Binding the side of a group of helices means covering exposed hydrophobic side chains while accommodating the charges scattered among them. The site here, on a probable zinc-binding domain-containing protein from Comamonas, poses that problem: tryptophan, leucine and valine lie beside glutamate, lysine and arginine, which give up their water reluctantly.

The target sequence: MKSNKQRRHEIKQRRWARMEAQREAALRPAMPHGALAADVQRLELIHGAPFWLPGYYVDISYRCCDCGAACVWTAQDQKWWYEQVQGSLYASASRCKDCRARHRAWRQSHCDAAEMAALRALWRARPDASARARVYAALQSKAPDLRSLAAQALAWWWVQFGDKPAHAQLEALSLERSWAPRIDRILRRQVELRPGLHRVCRVVAYPRVTMGAALSGH

The binder is a nanobody, and it starts as: QVQLVETGGGLVQTGGSLRLSCKASGRTSSIYVMGWFRQAPGKERDFVAKIYLINDFTTYADSVKGRFTISRDNASNMVYLLMNNLKPEDTAVYYCAAGSRLLASSWYVGAYDYWGQGTQVTVSS

All structures and effects on binding here are computed from a model of the interface, not measured. Numbering runs sequentially along each chain, without an antibody scheme.

At the start, the nanobody's CDR2 loop gathers Tyr52, Ile54, Asn55 and Phe57 around the target's Trp158, while its Lys50 pairs with target Glu171. From CDR3, Leu102 and Leu103 rest against the helices. Each variant is made from, and compared with, the working design, meaning the best so far.

The first edit is S29D in CDR1, where serine grazes the target's Val200, Cys201 and Arg202. It is predicted to be neutral and is not kept. The aspartate finds no lasting partner, which suggests that those glancing contacts matter little.

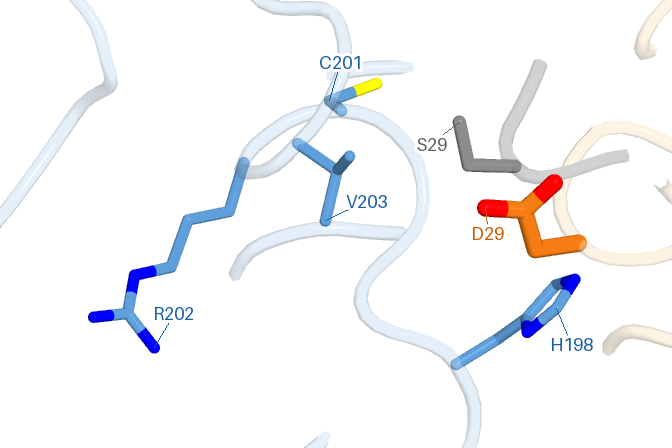
S29D is shown with target His198, Cys201, Arg202 and Val203, with the old side chain in gray, the new one in orange and target residues in blue. Only one of the repeated predictions is pictured each time, with dashes for its possible hydrogen bonds; the text goes by what most predictions agree on, which may be fewer bonds.

F57Q replaces a CDR2 ring that lies against target Trp158, Gly162, Lys164 and His167. The predicted effect is strongly negative, so Phe57 stays. Glutamine touches and hydrogen bonds to Trp158 and His167 but leaves the other residues. Elsewhere the binder gains some packing, while its Ser106 loses a backbone hydrogen bond to target Glu171. New polar bonds apparently cannot replace a broad aromatic face.

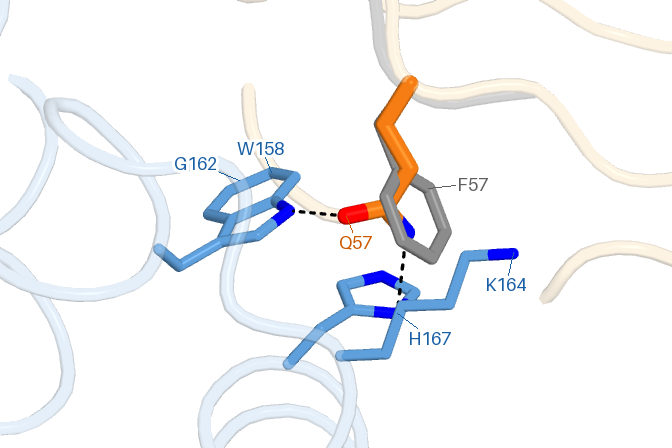
F57Q with target Trp158, Gly162, Lys164 and His167, the old binder overlaid on the new pose.

In CDR3, L102W enlarges a residue resting on target Leu187 and Arg188, and A104R replaces one that brushes target Glu171. This variant badly underperforms in silico and is dropped. The nanobody can no longer be placed reliably, so no contacts explain the result. Crowding by either larger side chain is one possibility.

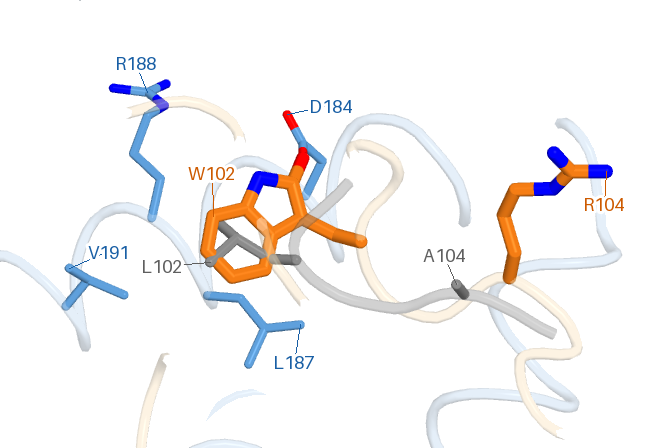
L102W and A104R with target Asp184, Leu187, Arg188 and Val191.

Another variant combines S29D with L102Y and W107Y in CDR3. Ser29 and Leu102 have the contacts just described, and Trp107 has no stable one. The combination is predicted to be neutral, leaving the working design unchanged. In a shifted pose, Tyr102 covers target Leu187, Arg188 and Val191, Asp29 skims target Arg199, and Tyr107 remains unengaged. Position 102 seems able to accept a ring, with no evident gain.

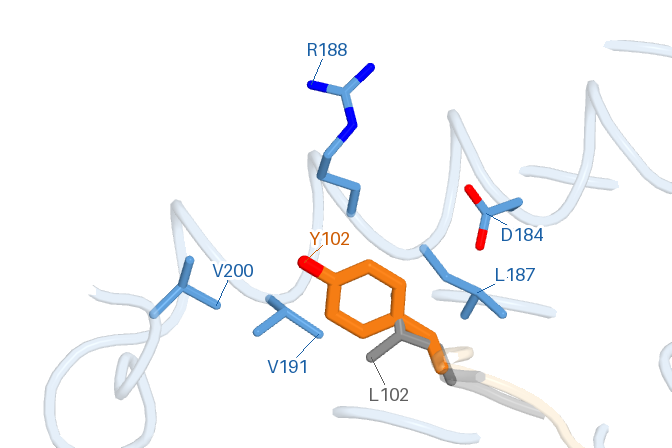
L102Y with target Asp184, Leu187, Arg188 and Val191.

S100E, L103M and V109T all fall in CDR3. Ser100 just reaches target Arg188, Leu103 sits against target Trp158 and Leu170, and Val109 has no regular partner. The predicted effect is positive, and all three edits enter the working design.

The pose adjusts, and Met103 keeps leucine's contacts while adding target His167, Glu171, Ser174 and Leu187. Glu100 makes a backbone hydrogen bond to Arg188, and Thr109 stays out of contact. The binder's Asn55 and Leu102 also gain packing, on target Trp158 and Val191 respectively. Methionine's flexible, unbranched chain plausibly fits between the helices better than leucine, though this variant cannot assign the credit.

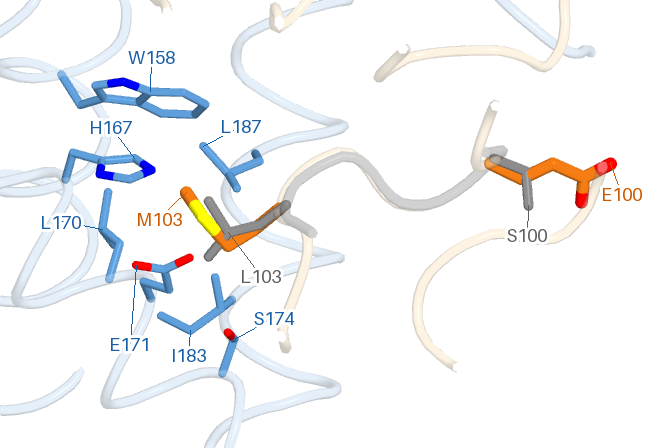
L103M and S100E with target residues including Trp158, His167, Leu170, Glu171 and Leu187.

Next come L53S in CDR2 and G99S in CDR3, at positions with no steady hold on the target. The pair is superior by the score and is carried forward. Neither serine gains a lasting contact, so the interface offers no explanation. An effect on loop shape is conceivable.

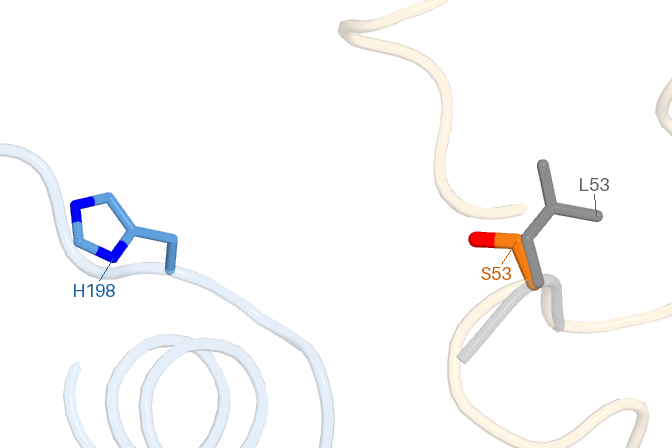
L53S with the target's His198.

S53L puts leucine back in place of the unengaged serine, while S105M lengthens a CDR3 residue that leans on target Leu175. Together they are predicted to be deleterious, and both serines stay. Leu53 only grazes target Leu197, and Met105 meets target Glu171 and Leu175. However, the binder's Ser106 loses its hydrogen bonds to Glu171, and its Tyr108 comes off Leu175. Methionine may be displacing its neighbors, although the reversion could also contribute.

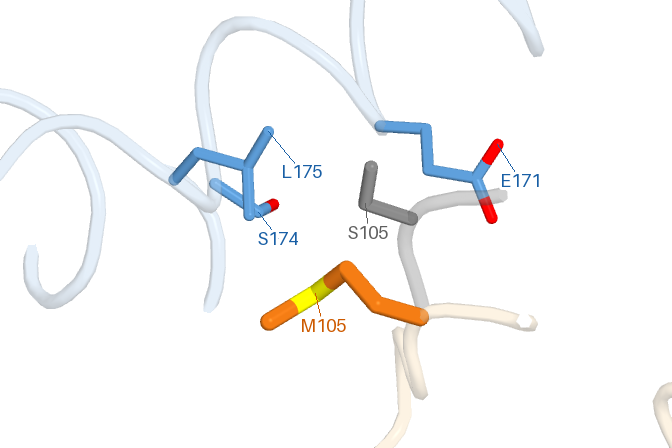
S105M with target Glu171, Ser174 and Leu175.

S53E, made alone, puts a negative charge at that same CDR2 position, where serine has no partner. It outperforms the working design in silico and is adopted. Glu53 forms a salt bridge with Arg194, in a target loop. Glutamate probably succeeds because it has the reach and charge to engage an arginine that neither leucine nor serine uses.

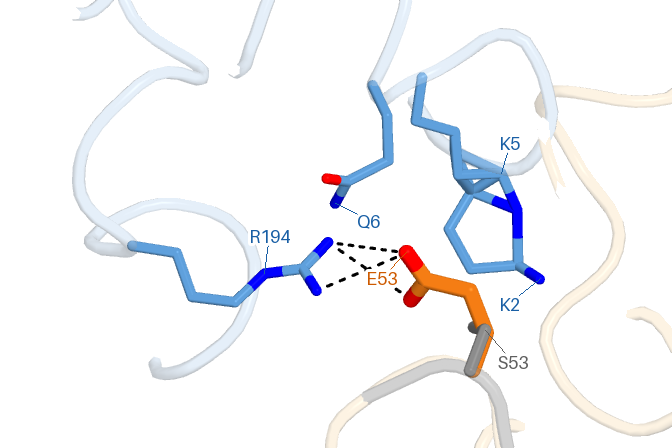
S53E with target Lys2, Lys5, Gln6 and Arg194, the old binder overlaid on the new pose.

S105R changes only the small CDR3 residue beside target Leu175. The predicted effect is negative, and serine is retained. Arg105 lies against target Glu171 and Leu175 without forming a salt bridge. The pose moves, and the binder's Glu100 loses its backbone hydrogen bond to target Arg188. A long side chain here appears to disturb the fit, even with an opposite charge close by.

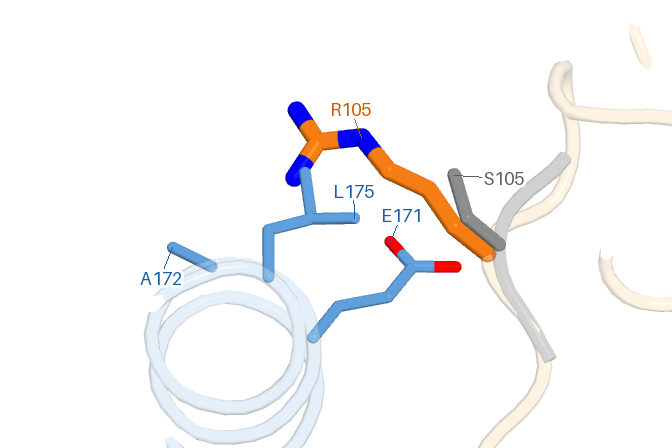
S105R with target Glu171, Ala172 and Leu175, the old binder overlaid on the new pose.

I31T alters a CDR1 residue without stable contacts. It comes with N55D in CDR2, where asparagine touches target Trp158 and Val159 and hydrogen bonds to the Trp158 backbone. The variant is far inferior by the score and is discarded. No dependable pose emerges. Aspartate lacks asparagine's side-chain hydrogen bond donor and would bring charge to a hydrophobic patch, which may be the trouble, but I31T cannot be excluded.

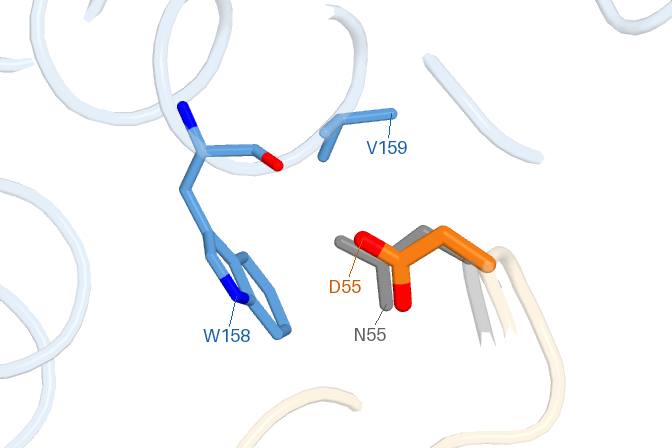
N55D with target Trp158 and Val159, the variant overlaid on the earlier design's pose.

F57L offers an aliphatic substitute for the ring spanning target Trp158, Gly162, Lys164 and His167. It is predicted to be deleterious and is set aside. The pose shifts, and leucine holds on to Gly162 alone. Taken with the glutamine result, this suggests that the position needs phenylalanine's size and flat shape as well as its hydrophobicity.

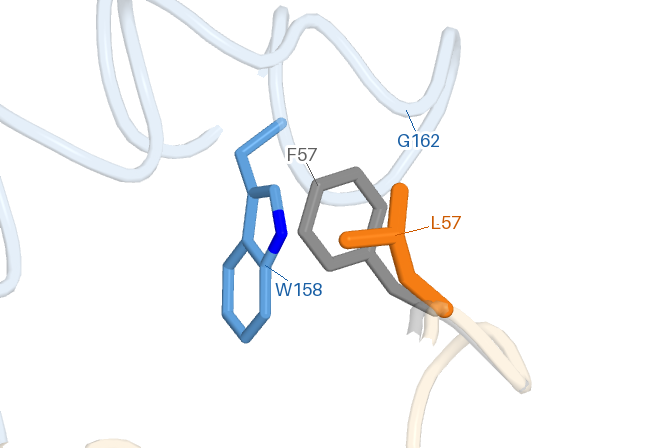
F57L with target Trp158 and Gly162, the old binder overlaid on the new pose.

E53L, E100S and M103L restore starting residues in place of those that bridge to target Arg194, bond to Arg188 and nestle between the helices. The variant underperforms in silico, so the working design stands. In the shifted pose, Leu53 and Ser100 have no steady partners, and Leu103 misses target His167 and Ser174. The binder's Asn55 and Ser105 lose their packing too. This supports the replaced residues as a group without ranking them.

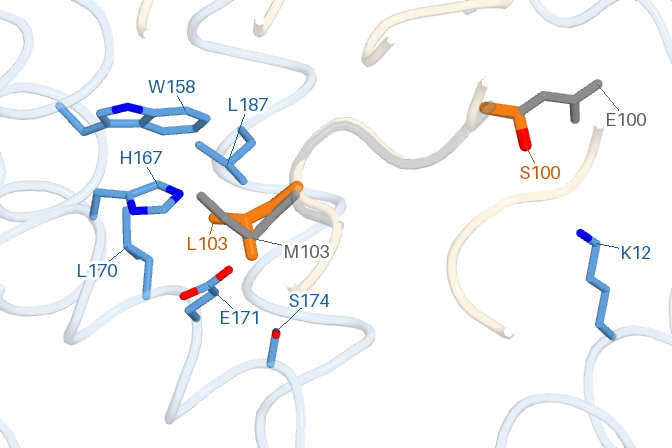
M103L and E100S with target residues including Trp158, His167, Leu170 and Ser174, the old binder overlaid on the new pose.

V33E, F57H and Y108V make one edit in each CDR. Val33 has no persistent contact, Phe57 covers the patch around target Trp158 and His167, and Tyr108 rests on target Leu175. The predicted effect is sharply negative, and none is kept. The complex is too uncertain for its contacts to be read. Losing Phe57 fits the earlier results, but the new charge or the missing tyrosine could matter as well.

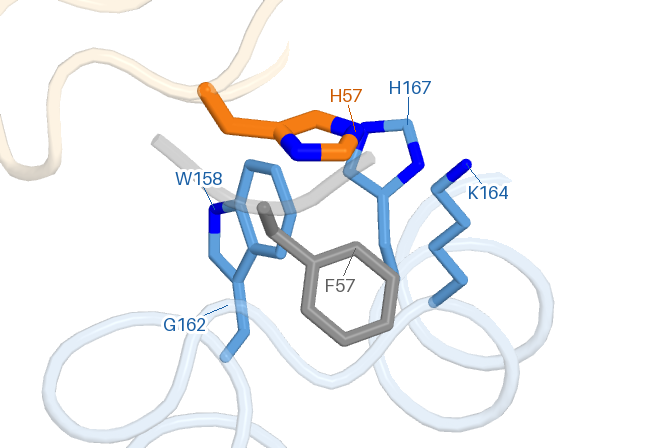
F57H with target Trp158, Gly162, Lys164 and His167.

T28H, K50F and M103Y each introduce a ring. Thr28 in CDR1 has no regular partner, Lys50 in CDR2 forms the salt bridge with target Glu171, and Met103 fills the space between target Trp158, Leu170 and Leu187. By the score this variant is greatly inferior, and it is rejected. The nanobody adopts a different pose, with His28 and Phe50 unengaged and Tyr103 merely brushing target Trp158, Asp184 and Leu187. The lost charge pair and the rigid bulk at position 103 are both plausible causes.

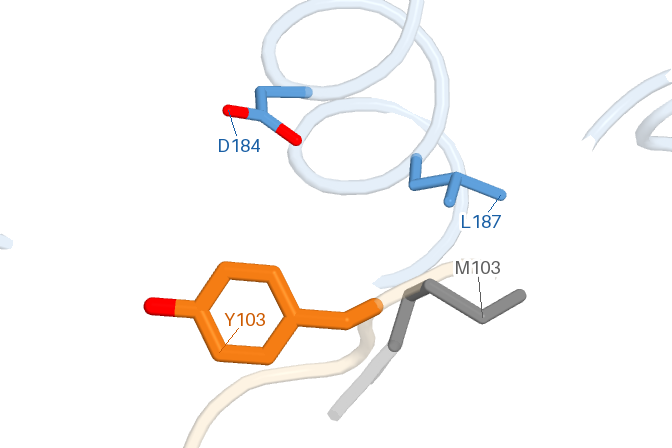
M103Y with target Asp184 and Leu187, the old binder overlaid on the new pose.

Y32N replaces a CDR1 ring lying on target Val191. Alongside it, E100L and S105I change the CDR3 residues that meet target Arg188 and Leu175. The set is predicted to be deleterious and is not adopted. Ile105 still touches Leu175, but Asn32 and Leu100 lose hold of the target. The binder's Glu53 also parts from target Arg194, and its Met103 from Ser174. The cost may be spread over several of these losses.

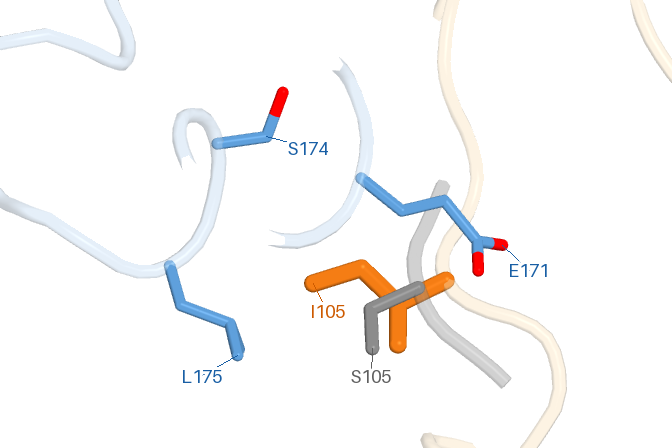
S105I with target Glu171, Ser174 and Leu175.

The best design overall is the one reached with S53E, carrying L53E, G99S, S100E, L103M and V109T relative to the start. It far outperforms the starting nanobody in silico, and its interface is predicted with confidence.

Its sequence: QVQLVETGGGLVQTGGSLRLSCKASGRTSSIYVMGWFRQAPGKERDFVAKIYEINDFTTYADSVKGRFTISRDNASNMVYLLMNNLKPEDTAVYYCAASERLMASSWYTGAYDYWGQGTQVTVSS

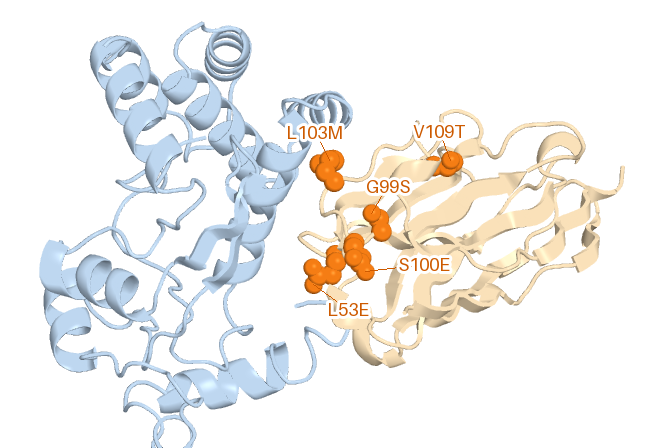
The whole final complex, with the target in pale blue, the binder in pale orange and side chains that differ from the start as orange spheres.

The predictions favor a binder that closely covers the target's Trp158 and His167. In CDR2, that means phenylalanine at 57, supported by Tyr52 and Ile54, which were never varied, and by a neutral amide at 55. In CDR3, the favored design has flexible methionine at 103 between the helices and leucine at 102, where tyrosine also seems tolerated. The binder's Tyr32 and Tyr108 extend the packing to target Val191 and Leu175.

Around that core, the predictions favor matched polar partners: glutamate at 53 for target Arg194, Lys50 and Ser106 for target Glu171, and a backbone hydrogen bond from Glu100 to target Arg188. They argue most directly against replacing Phe57 or putting a long side chain at 105. With less certainty, because those edits came in combinations, they also disfavor a negative charge at 55, tryptophan at 102, tyrosine at 103 and the loss of Lys50.